Sequential mutation of a nanobody against a phage tail assembly chaperone protein

The target was the phage tail assembly chaperone protein (E, or 41 or 14) from Rhodobacterales, and the binder was a nanobody of 125 residues, numbered sequentially along the chain.

Target sequence: MDLPITISLKRPITVDGKTIDSLTFDEPTIGAQIDYAELEDELGLAEMRHALANAGASDTGPDGIPASVSMRVTQFWIEALAGLPKGAARGIKASDQMAVNTAVDAVLSVQAAGSDEAPEVGNESPAL

Starting nanobody sequence: QVQLVESGGGSVQAGGSLRLSCAASGRTSNLISSAWFRQAPGKERENVAVILNFLGSTYYAESVKGRFTISRDNAKNTVYLQMNSLKPEDTAVYYCAADSDFDGVLTREEGYDYWGQGTQVTVSS

Predicted complex (target, then binder):
Amino acid sequence: MDLPITISLKRPITVDGKTIDSLTFDEPTIGAQIDYAELEDELGLAEMRHALANAGASDTGPDGIPASVSMRVTQFWIEALAGLPKGAARGIKASDQMAVNTAVDAVLSVQAAGSDEAPEVGNESPAL
Amino acid sequence: QVQLVESGGGSVQAGGSLRLSCAASGRTSNLISSAWFRQAPGKERENVAVILNFLGSTYYAESVKGRFTISRDNAKNTVYLQMNSLKPEDTAVYYCAADSDFDGVLTREEGYDYWGQGTQVTVSS
């Protein structure tokens, strides 16, 4: 699979006064990876994953990572990979959510497949 | 390159529950998404649920929302489908599917590269 990935939005959004009708996702920068590590610390995500593992619970589903945490991680990666200002992904409409999230997941999958090791500390990316 | 094996199918009375498992082996590190599909006799195969590998986002067919839950155990490379409040209409062969190439079509069978053999679920009145 070749990068970047471009998604046409069914419902265009406004970012800094401009109408955006497509998003283009490219590989994460080192800066994005550093920012993600800081977000993980802020959210306590490593602690949540350890607690779930000790309880034998899946990271996903009703008893997994809280939806609010997962959505913040998803928002981060949408913005980081598409070069959007912080907060801009909050304007993406529900009807575009699956296509956008799939594109982000595909980009992150390409990065994992191109590495001998996991791209992040801990070797796991349950909700990223 | 990726092999998928379903388990957990069987017979249950309406209102009951079943949990399906899909174990993946091989080159699983490049998988983008996993899904469950089902095919009732005389009907086309239809998507039931999708889970994204890295983001963990889930999507459900309208007919199963609130009753079925897809989840993933990354350590075991296993995807689950928890089926609650089962109805006779849920009777079908259930298939696990996985995708390693982005094509933007997660709810259609053409979007998936790898398929399991299927497991029968029968829900009696």

All structures and all effects on binding reported here were computed by a structure prediction model; none was measured in a laboratory.

1. The first variant carried G to I at position 56, in CDR2, and D to F at position 101, in CDR3. With these mutations, the association of the binder with the target was predicted to deteriorate, and the parent was retained. In the parent, G56 made only slight contact with target T60, and D101 only slight contact with target M1. Neither new side chain was placed reliably, so the contacts did not explain the loss or divide it between the two mutations.

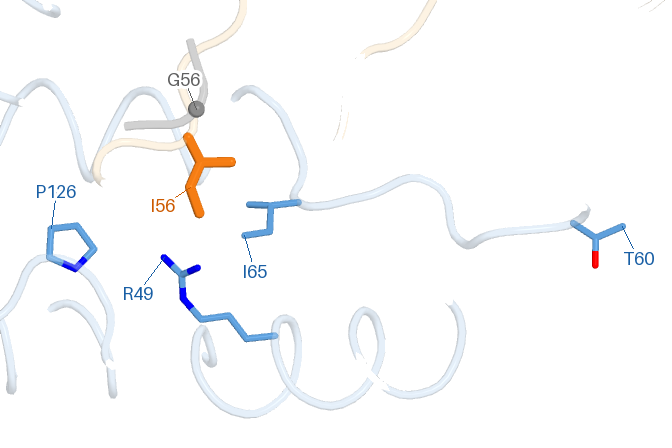
Close-up of G to I at position 56, with the old side chain in gray, the new one in orange and target residues R49, T60, I65 and P126 in blue. In every panel, a dashed line is a polar contact in that particular model; the text goes by what most predictions agree on, which may be fewer bonds.

2. The second variant combined N to G at position 30, in CDR1, with L to P at position 106, in CDR3. It was predicted to gain affinity for the target, and both mutations were carried forward. The backbone of N30 had hydrogen-bonded to target S109; G30 lost that bond and only grazed S109 and A113. P106 kept the contacts of L106 with target M98 and T102. The contacts therefore did not account for the gain. Proline's rigidity may have helped the loop, but the two mutations were not separated.

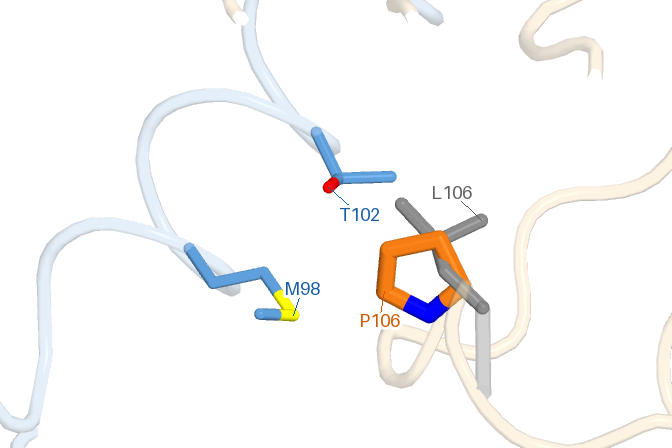
Close-up of L to P at position 106, with target residues M98 and T102.

3. The third variant carried F to V at position 54, in CDR2, and T to S at position 107, in CDR3. In summary, the model predicted a neutral change, and the parent was kept. The backbone hydrogen bond from position 54 to target D105 survived. V54 still touched L108, gave up S125, and added D105, S109 and A127. S107 lost the contact that T107 had made with target M98, plausibly because serine lacks threonine's methyl group. Gains at one position may have offset the loss at the other.

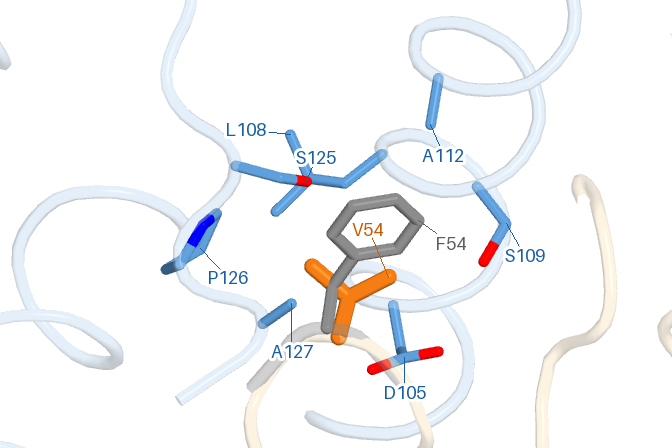
Close-up of F to V at position 54, with target residues D105, L108, S109, A112, S125, P126 and A127.

4. The fourth variant carried L to Y at position 52, in CDR2, and F to Q at position 102, in CDR3. With this pair, the predicted affinity fell steeply, and the parent stood. Y52 retained the contacts of L52 with target N101, T102 and D105, and its side chain hydrogen-bonded to the backbone of M98. F102 had rested against target I5, T102, A103 and A106; Q102 kept only I5. The binder also moved on the target, and Y59 lost its hydrogen bond to N101. A polar amide was probably a poor substitute for an aromatic ring in this largely nonpolar patch.

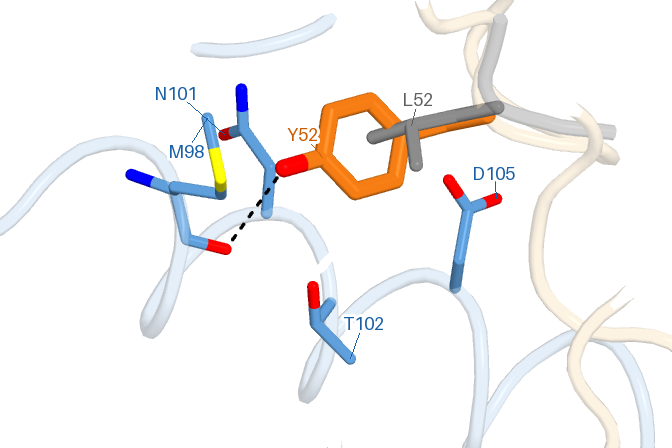
Close-up of L to Y at position 52, with target residues M98, N101, T102 and D105.

5. The fifth variant carried I to T at position 32, in CDR1, and I to L at position 51, in CDR2. With these mutations, the predicted association seemed to hold, without a gain that would replace the parent. I32 had packed against target A106, whereas T32 made only light contact with D105, A106 and S109. L51 likewise touched T60 more weakly than I51 had. Nearby, F54 exchanged a contact with S125 for one with D105. The weakened contacts lay at the edge of what the model resolved, and they did not translate into a predicted loss.

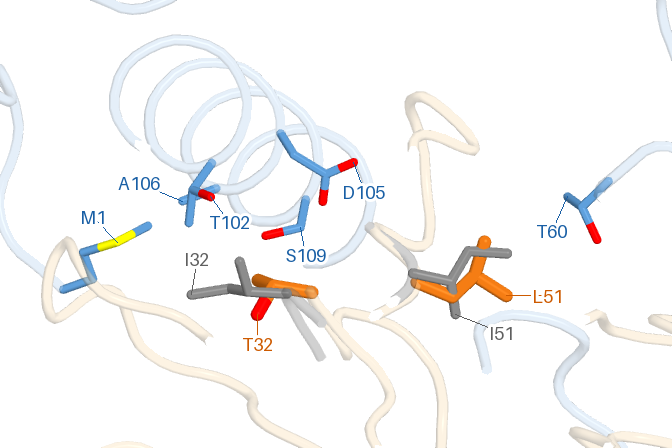
Close-up of I to T at position 32 and I to L at position 51, with target residues M1, T60, T102, D105, A106 and S109.

6. The sixth variant carried L to R at position 52 and L to I at position 55, both in CDR2. It was predicted to lose much of its affinity for the target, so the parent was unchanged. L52 had packed against target N101, T102 and D105. L55 had covered T74, N101, V104 and D105, and its backbone had hydrogen-bonded to D105. The model could not settle either replacement at the interface. A likely contributor was the charged arginine, which took the place of a nonpolar side chain in a packed position, although the effect of I55 could not be separated.

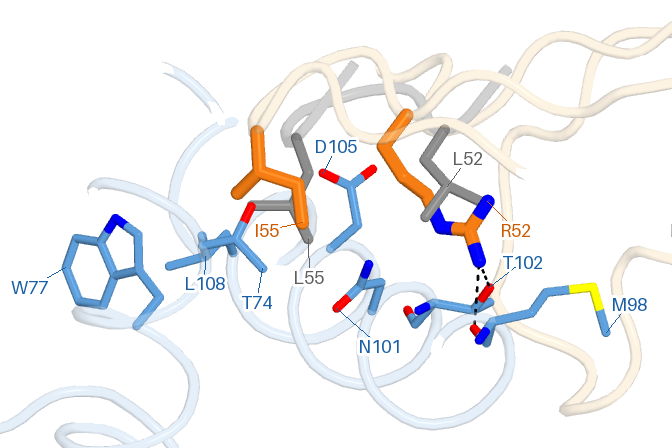
Close-up of L to R at position 52 and L to I at position 55, with target residues T74, W77, M98, N101, T102, D105 and L108.

7. The seventh variant carried four mutations: N to F at position 53, F to D at position 54 and S to K at position 57, all in CDR2, and F to W at position 102, in CDR3. In summary, a large setback was predicted, and none was carried forward. In the parent, the backbones of N53 and F54 hydrogen-bonded to target D105, F54 also packed against L108 and S125, and S57 lightly met T74 and N101. F102 occupied the patch formed by I5, T102, A103 and A106. No replacement had a dependable position. D54 would have placed a negative charge near the acidic D105, a plausible but unisolated cause.

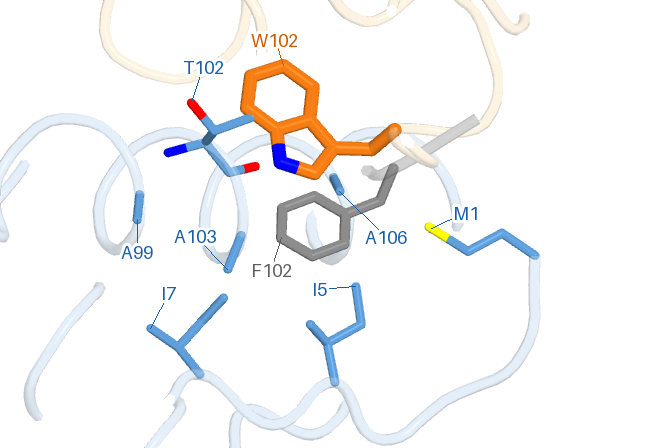
Close-up of F to W at position 102, the variant laid onto the earlier design's pose, with target residues M1, I5, I7, A99, T102, A103 and A106.

8. The eighth variant carried I to L at position 32, in CDR1, and F to I at position 54, in CDR2. With these mutations, the predicted affinity rose, and both entered the parent. L32 preserved the contact with target A106. I54 kept the backbone hydrogen bond to D105 and the contacts with L108 and S125, and added contacts with D105 and S109. N53 also gained a hydrogen bond to S109. The compact, nonpolar isoleucine appeared to fit this surface well, though L32 may have shared in the gain.

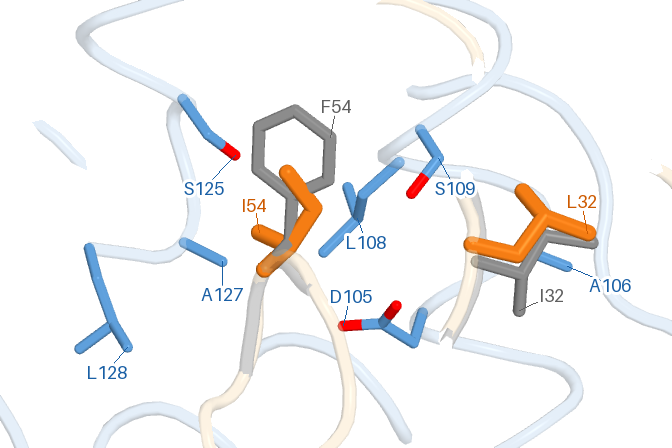
Close-up of I to L at position 32 and F to I at position 54, with target residues D105, A106, L108, S109, S125, A127 and L128.

9. The ninth variant carried L to E at position 52 and I to E at position 54, both in CDR2. With this pair, the association was predicted to deteriorate sharply, and the parent remained. L52 had packed against target N101, T102 and D105; I54 had covered D105, L108, S109 and S125 while its backbone hydrogen-bonded to D105. Neither glutamate was placed with confidence. Two negative charges beside the acidic D105, in place of two nonpolar side chains, offered a reasonable explanation.

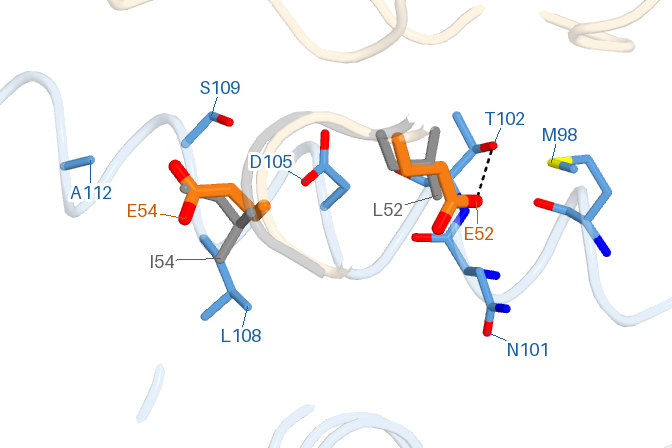
Close-up of L to E at position 52 and I to E at position 54, with target residues M98, N101, T102, D105, L108, S109 and A112.

10. The tenth variant carried L to I at position 55, in CDR2, and P to K at position 106, in CDR3. It was predicted to lose much of its affinity for the target, and the parent was kept. I55 retained N101, D105 and the backbone hydrogen bond to D105, but lost T74 and V104. K106 still met M98 but not T102. N53 lost both its backbone bond to D105 and its hydrogen bond to S109, while S57 gained one to N101. The reduced packing probably contributed, with the share of each mutation unknown.

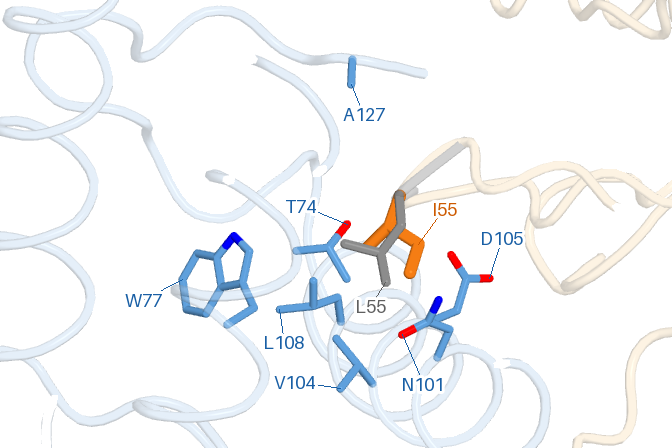
Close-up of L to I at position 55, with target residues T74, W77, N101, V104, D105, L108 and A127.

11. The eleventh variant carried N to R at position 53, in CDR2, and G to P at position 104, in CDR3. In summary, an improvement was predicted, and both mutations were carried forward. R53 kept the backbone hydrogen bond to target D105 but lost the bond that N53 had made to S109. G104 had made no lasting contact, whereas P104 packed against A99, and F102 additionally reached I7. The new nonpolar contact at position 104 may have helped, but R53 was not tested separately.

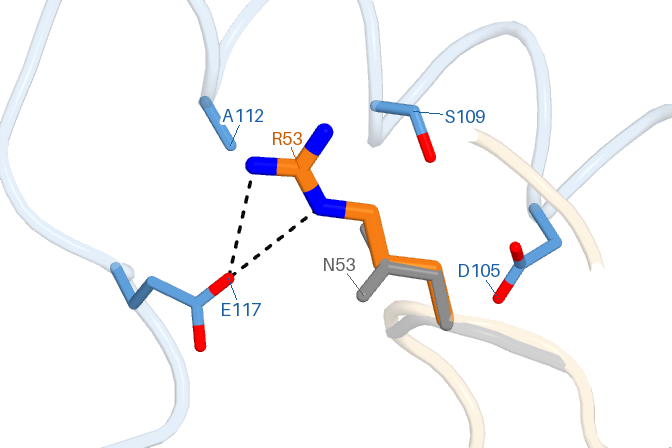
Close-up of N to R at position 53, with target residues D105, S109, A112 and E117.

12. The twelfth variant carried L to F at position 52 and I to V at position 54, both in CDR2. With these mutations, the predicted affinity fell steeply, and the parent stood. F52 kept target T102 and D105 but lost N101. V54 preserved the backbone hydrogen bond to D105 and the contacts with D105, L108 and S109. Around them, L55 exchanged N101 for L108, and P106 lost T102. The larger aromatic ring at position 52 may have disturbed its neighbors, but the modest contact changes did not fully explain so large a drop.

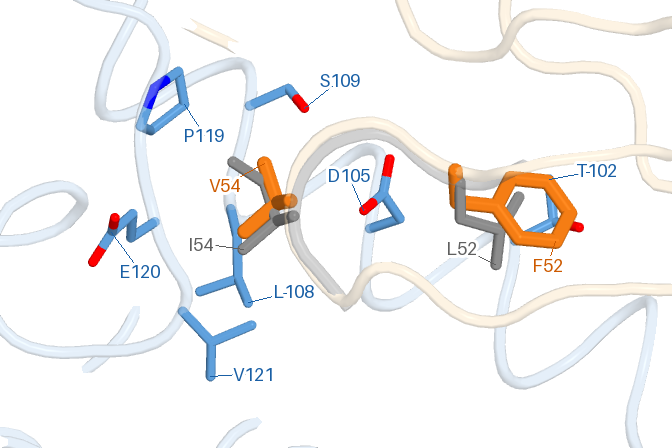
Close-up of L to F at position 52 and I to V at position 54, with target residues T102, D105, L108, S109, P119, E120 and V121.

13. The thirteenth variant carried R to K at position 53 and L to M at position 55, both in CDR2. With this pair, the association was predicted to deteriorate, and the parent was retained. K53 kept the positive charge and the backbone hydrogen bond to target D105. M55 kept its own backbone bond to D105 and its contact with T74, but exchanged N101, V104 and D105 for V73, W77 and L108. L52 also lost T102. Methionine's longer, more flexible side chain may have suited this site less well than leucine.

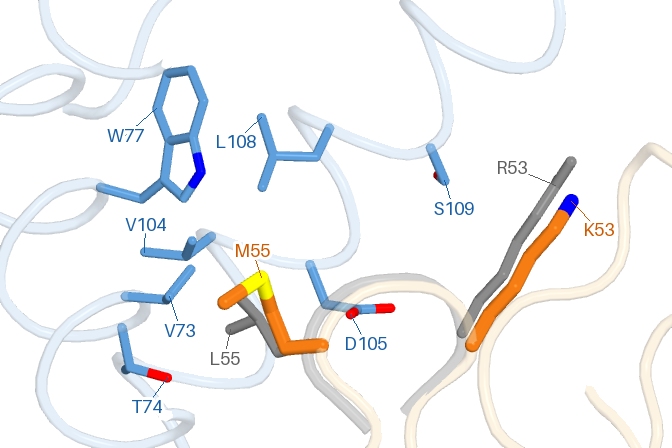
Close-up of R to K at position 53 and L to M at position 55, with target residues V73, T74, W77, V104, D105, L108 and S109.

14. The fourteenth variant carried S to K at position 57 and Y to R at position 59, in CDR2, with D to P at position 101 and F to N at position 102, in CDR3. It was predicted to lose much of its affinity, and the parent was unchanged. K57 gained a hydrogen bond to target S70 and packed against T74. R59 kept M98 but lost the hydrogen bond of Y59 to N101, and P101 made only a faint contact with A106. N102 gave up I5, I7, T102, A103 and A106, retaining a light touch on M1, and the binder shifted. Replacing the aromatic ring with a small polar group was a probable contributor.

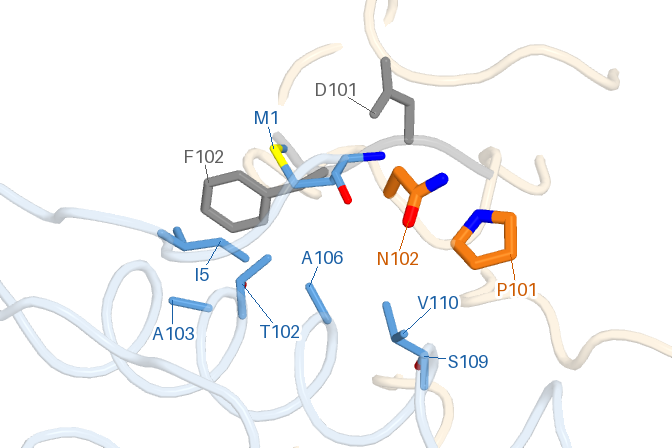
Close-up of D to P at position 101 and F to N at position 102, with target residues M1, I5, T102, A103, A106, S109 and V110.

15. The fifteenth variant carried G to N at position 30, in CDR1, G to I at position 56, in CDR2, and D to N at position 99 and D to E at position 101, in CDR3. In summary, an improvement was predicted, and all four mutations were carried forward, N30 restoring the starting residue. I56 packed against target D59, I65 and S70, where G56 had offered only slight contact with T60 and D105. N30 just reached A113, and N99 and E101 made no lasting contact. T58 and the backbone of I70 gained interactions with T60, while I51 lost its own. The nonpolar side chain at position 56 was the clearest candidate for the gain, but it was not isolated.

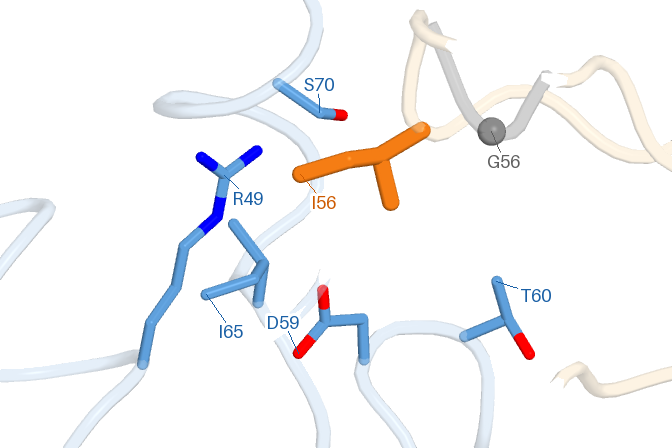
Close-up of G to I at position 56, with target residues R49, D59, T60, I65 and S70.

16. The sixteenth variant carried I to L at position 51 and L to I at position 55, both in CDR2. With these mutations, the predicted affinity fell, and the parent was kept. L51 lost even the slight contact of I51 with target T60. I55 kept N101, D105 and the backbone hydrogen bond to D105, but again lost T74 and V104. The backbone of R72 gained bonds to S58 and T60, while T58 and I70 lost theirs with T60. The altered shape of the side chain at position 55 probably cost useful packing.

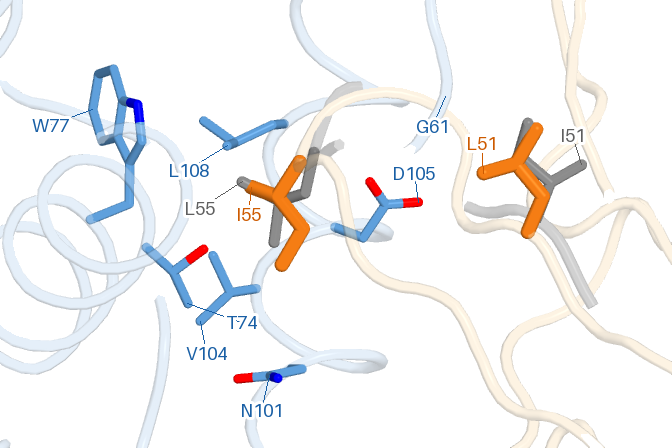
Close-up of I to L at position 51 and L to I at position 55, with target residues G61, T74, W77, N101, V104, D105 and L108.

17. The seventeenth variant carried I to L at position 51, L to F at position 52 and R to I at position 53, in CDR2, and P to D at position 104, in CDR3. With these mutations, the association was predicted to deteriorate sharply, and the parent stood. L51 packed against target T60, F52 kept its predecessor's contacts and added M98, and I53 preserved the backbone hydrogen bond to D105. D104, however, only skimmed I7 and A99. The binder shifted, and I56 lost I65 and S70. An acidic group facing nonpolar A99 may have contributed, but the four effects could not be separated.

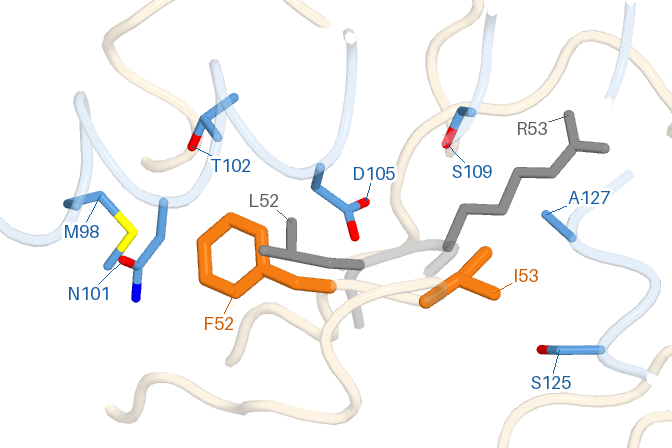
Close-up of L to F at position 52 and R to I at position 53, with target residues M98, N101, T102, D105, S109, S125 and A127.

The best design was therefore the variant from the fifteenth trial, predicted to bind far better than the starting nanobody. It differed from the start by L32, R53, I54, I56, N99, E101, P104 and P106.

Final nanobody sequence: QVQLVESGGGSVQAGGSLRLSCAASGRTSNLLSSAWFRQAPGKERENVAVILRILISTYYAESVKGRFTISRDNAKNTVYLQMNSLKPEDTAVYYCAANSEFDPVPTREEGYDYWGQGTQVTVSS

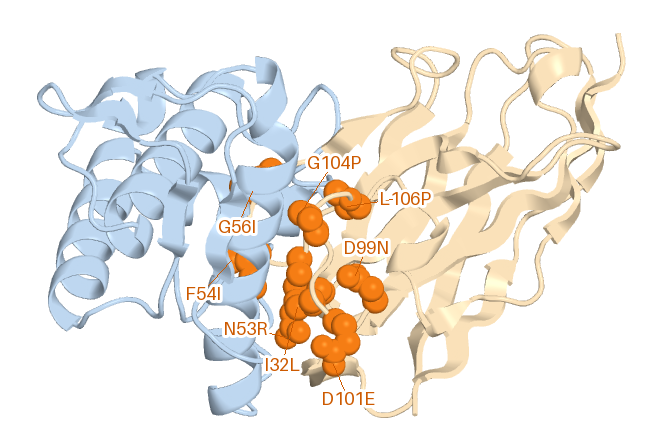
The whole final complex, with the target in pale blue, the binder in pale orange and the side chains that differ from the start as orange spheres.

Taken together, the predictions favored a binder that covers the target's nonpolar surface with well-fitted side chains while the backbone of CDR2 holds D105. Leucine was favored at positions 52 and 55. Every variant that replaced either was predicted to be worse, including those in which aromatic residues at position 52 kept most contacts, although each also carried another mutation. Position 54 favored a compact nonpolar residue: isoleucine accompanied a gain, valine gave mixed results, and variants with acidic residues fared far worse. Phenylalanine was favored at position 102, against M1, I5, I7, T102, A103 and A106; glutamine, asparagine and tryptophan all appeared in much weaker variants.

Support was more tentative elsewhere. Proline at positions 104 and 106, arginine at position 53 and isoleucine at position 56 each arrived in an improved combination, but isoleucine at position 56 had also appeared in a poorer one. Y59, which met M98 and N101, was best left in place on the limited evidence available. Positions 30, 99 and 101 made little or no contact in the final model and offered no clear rule. The predictions advised most strongly against placing acidic groups near D105, and against polar replacements in the patch occupied by F102.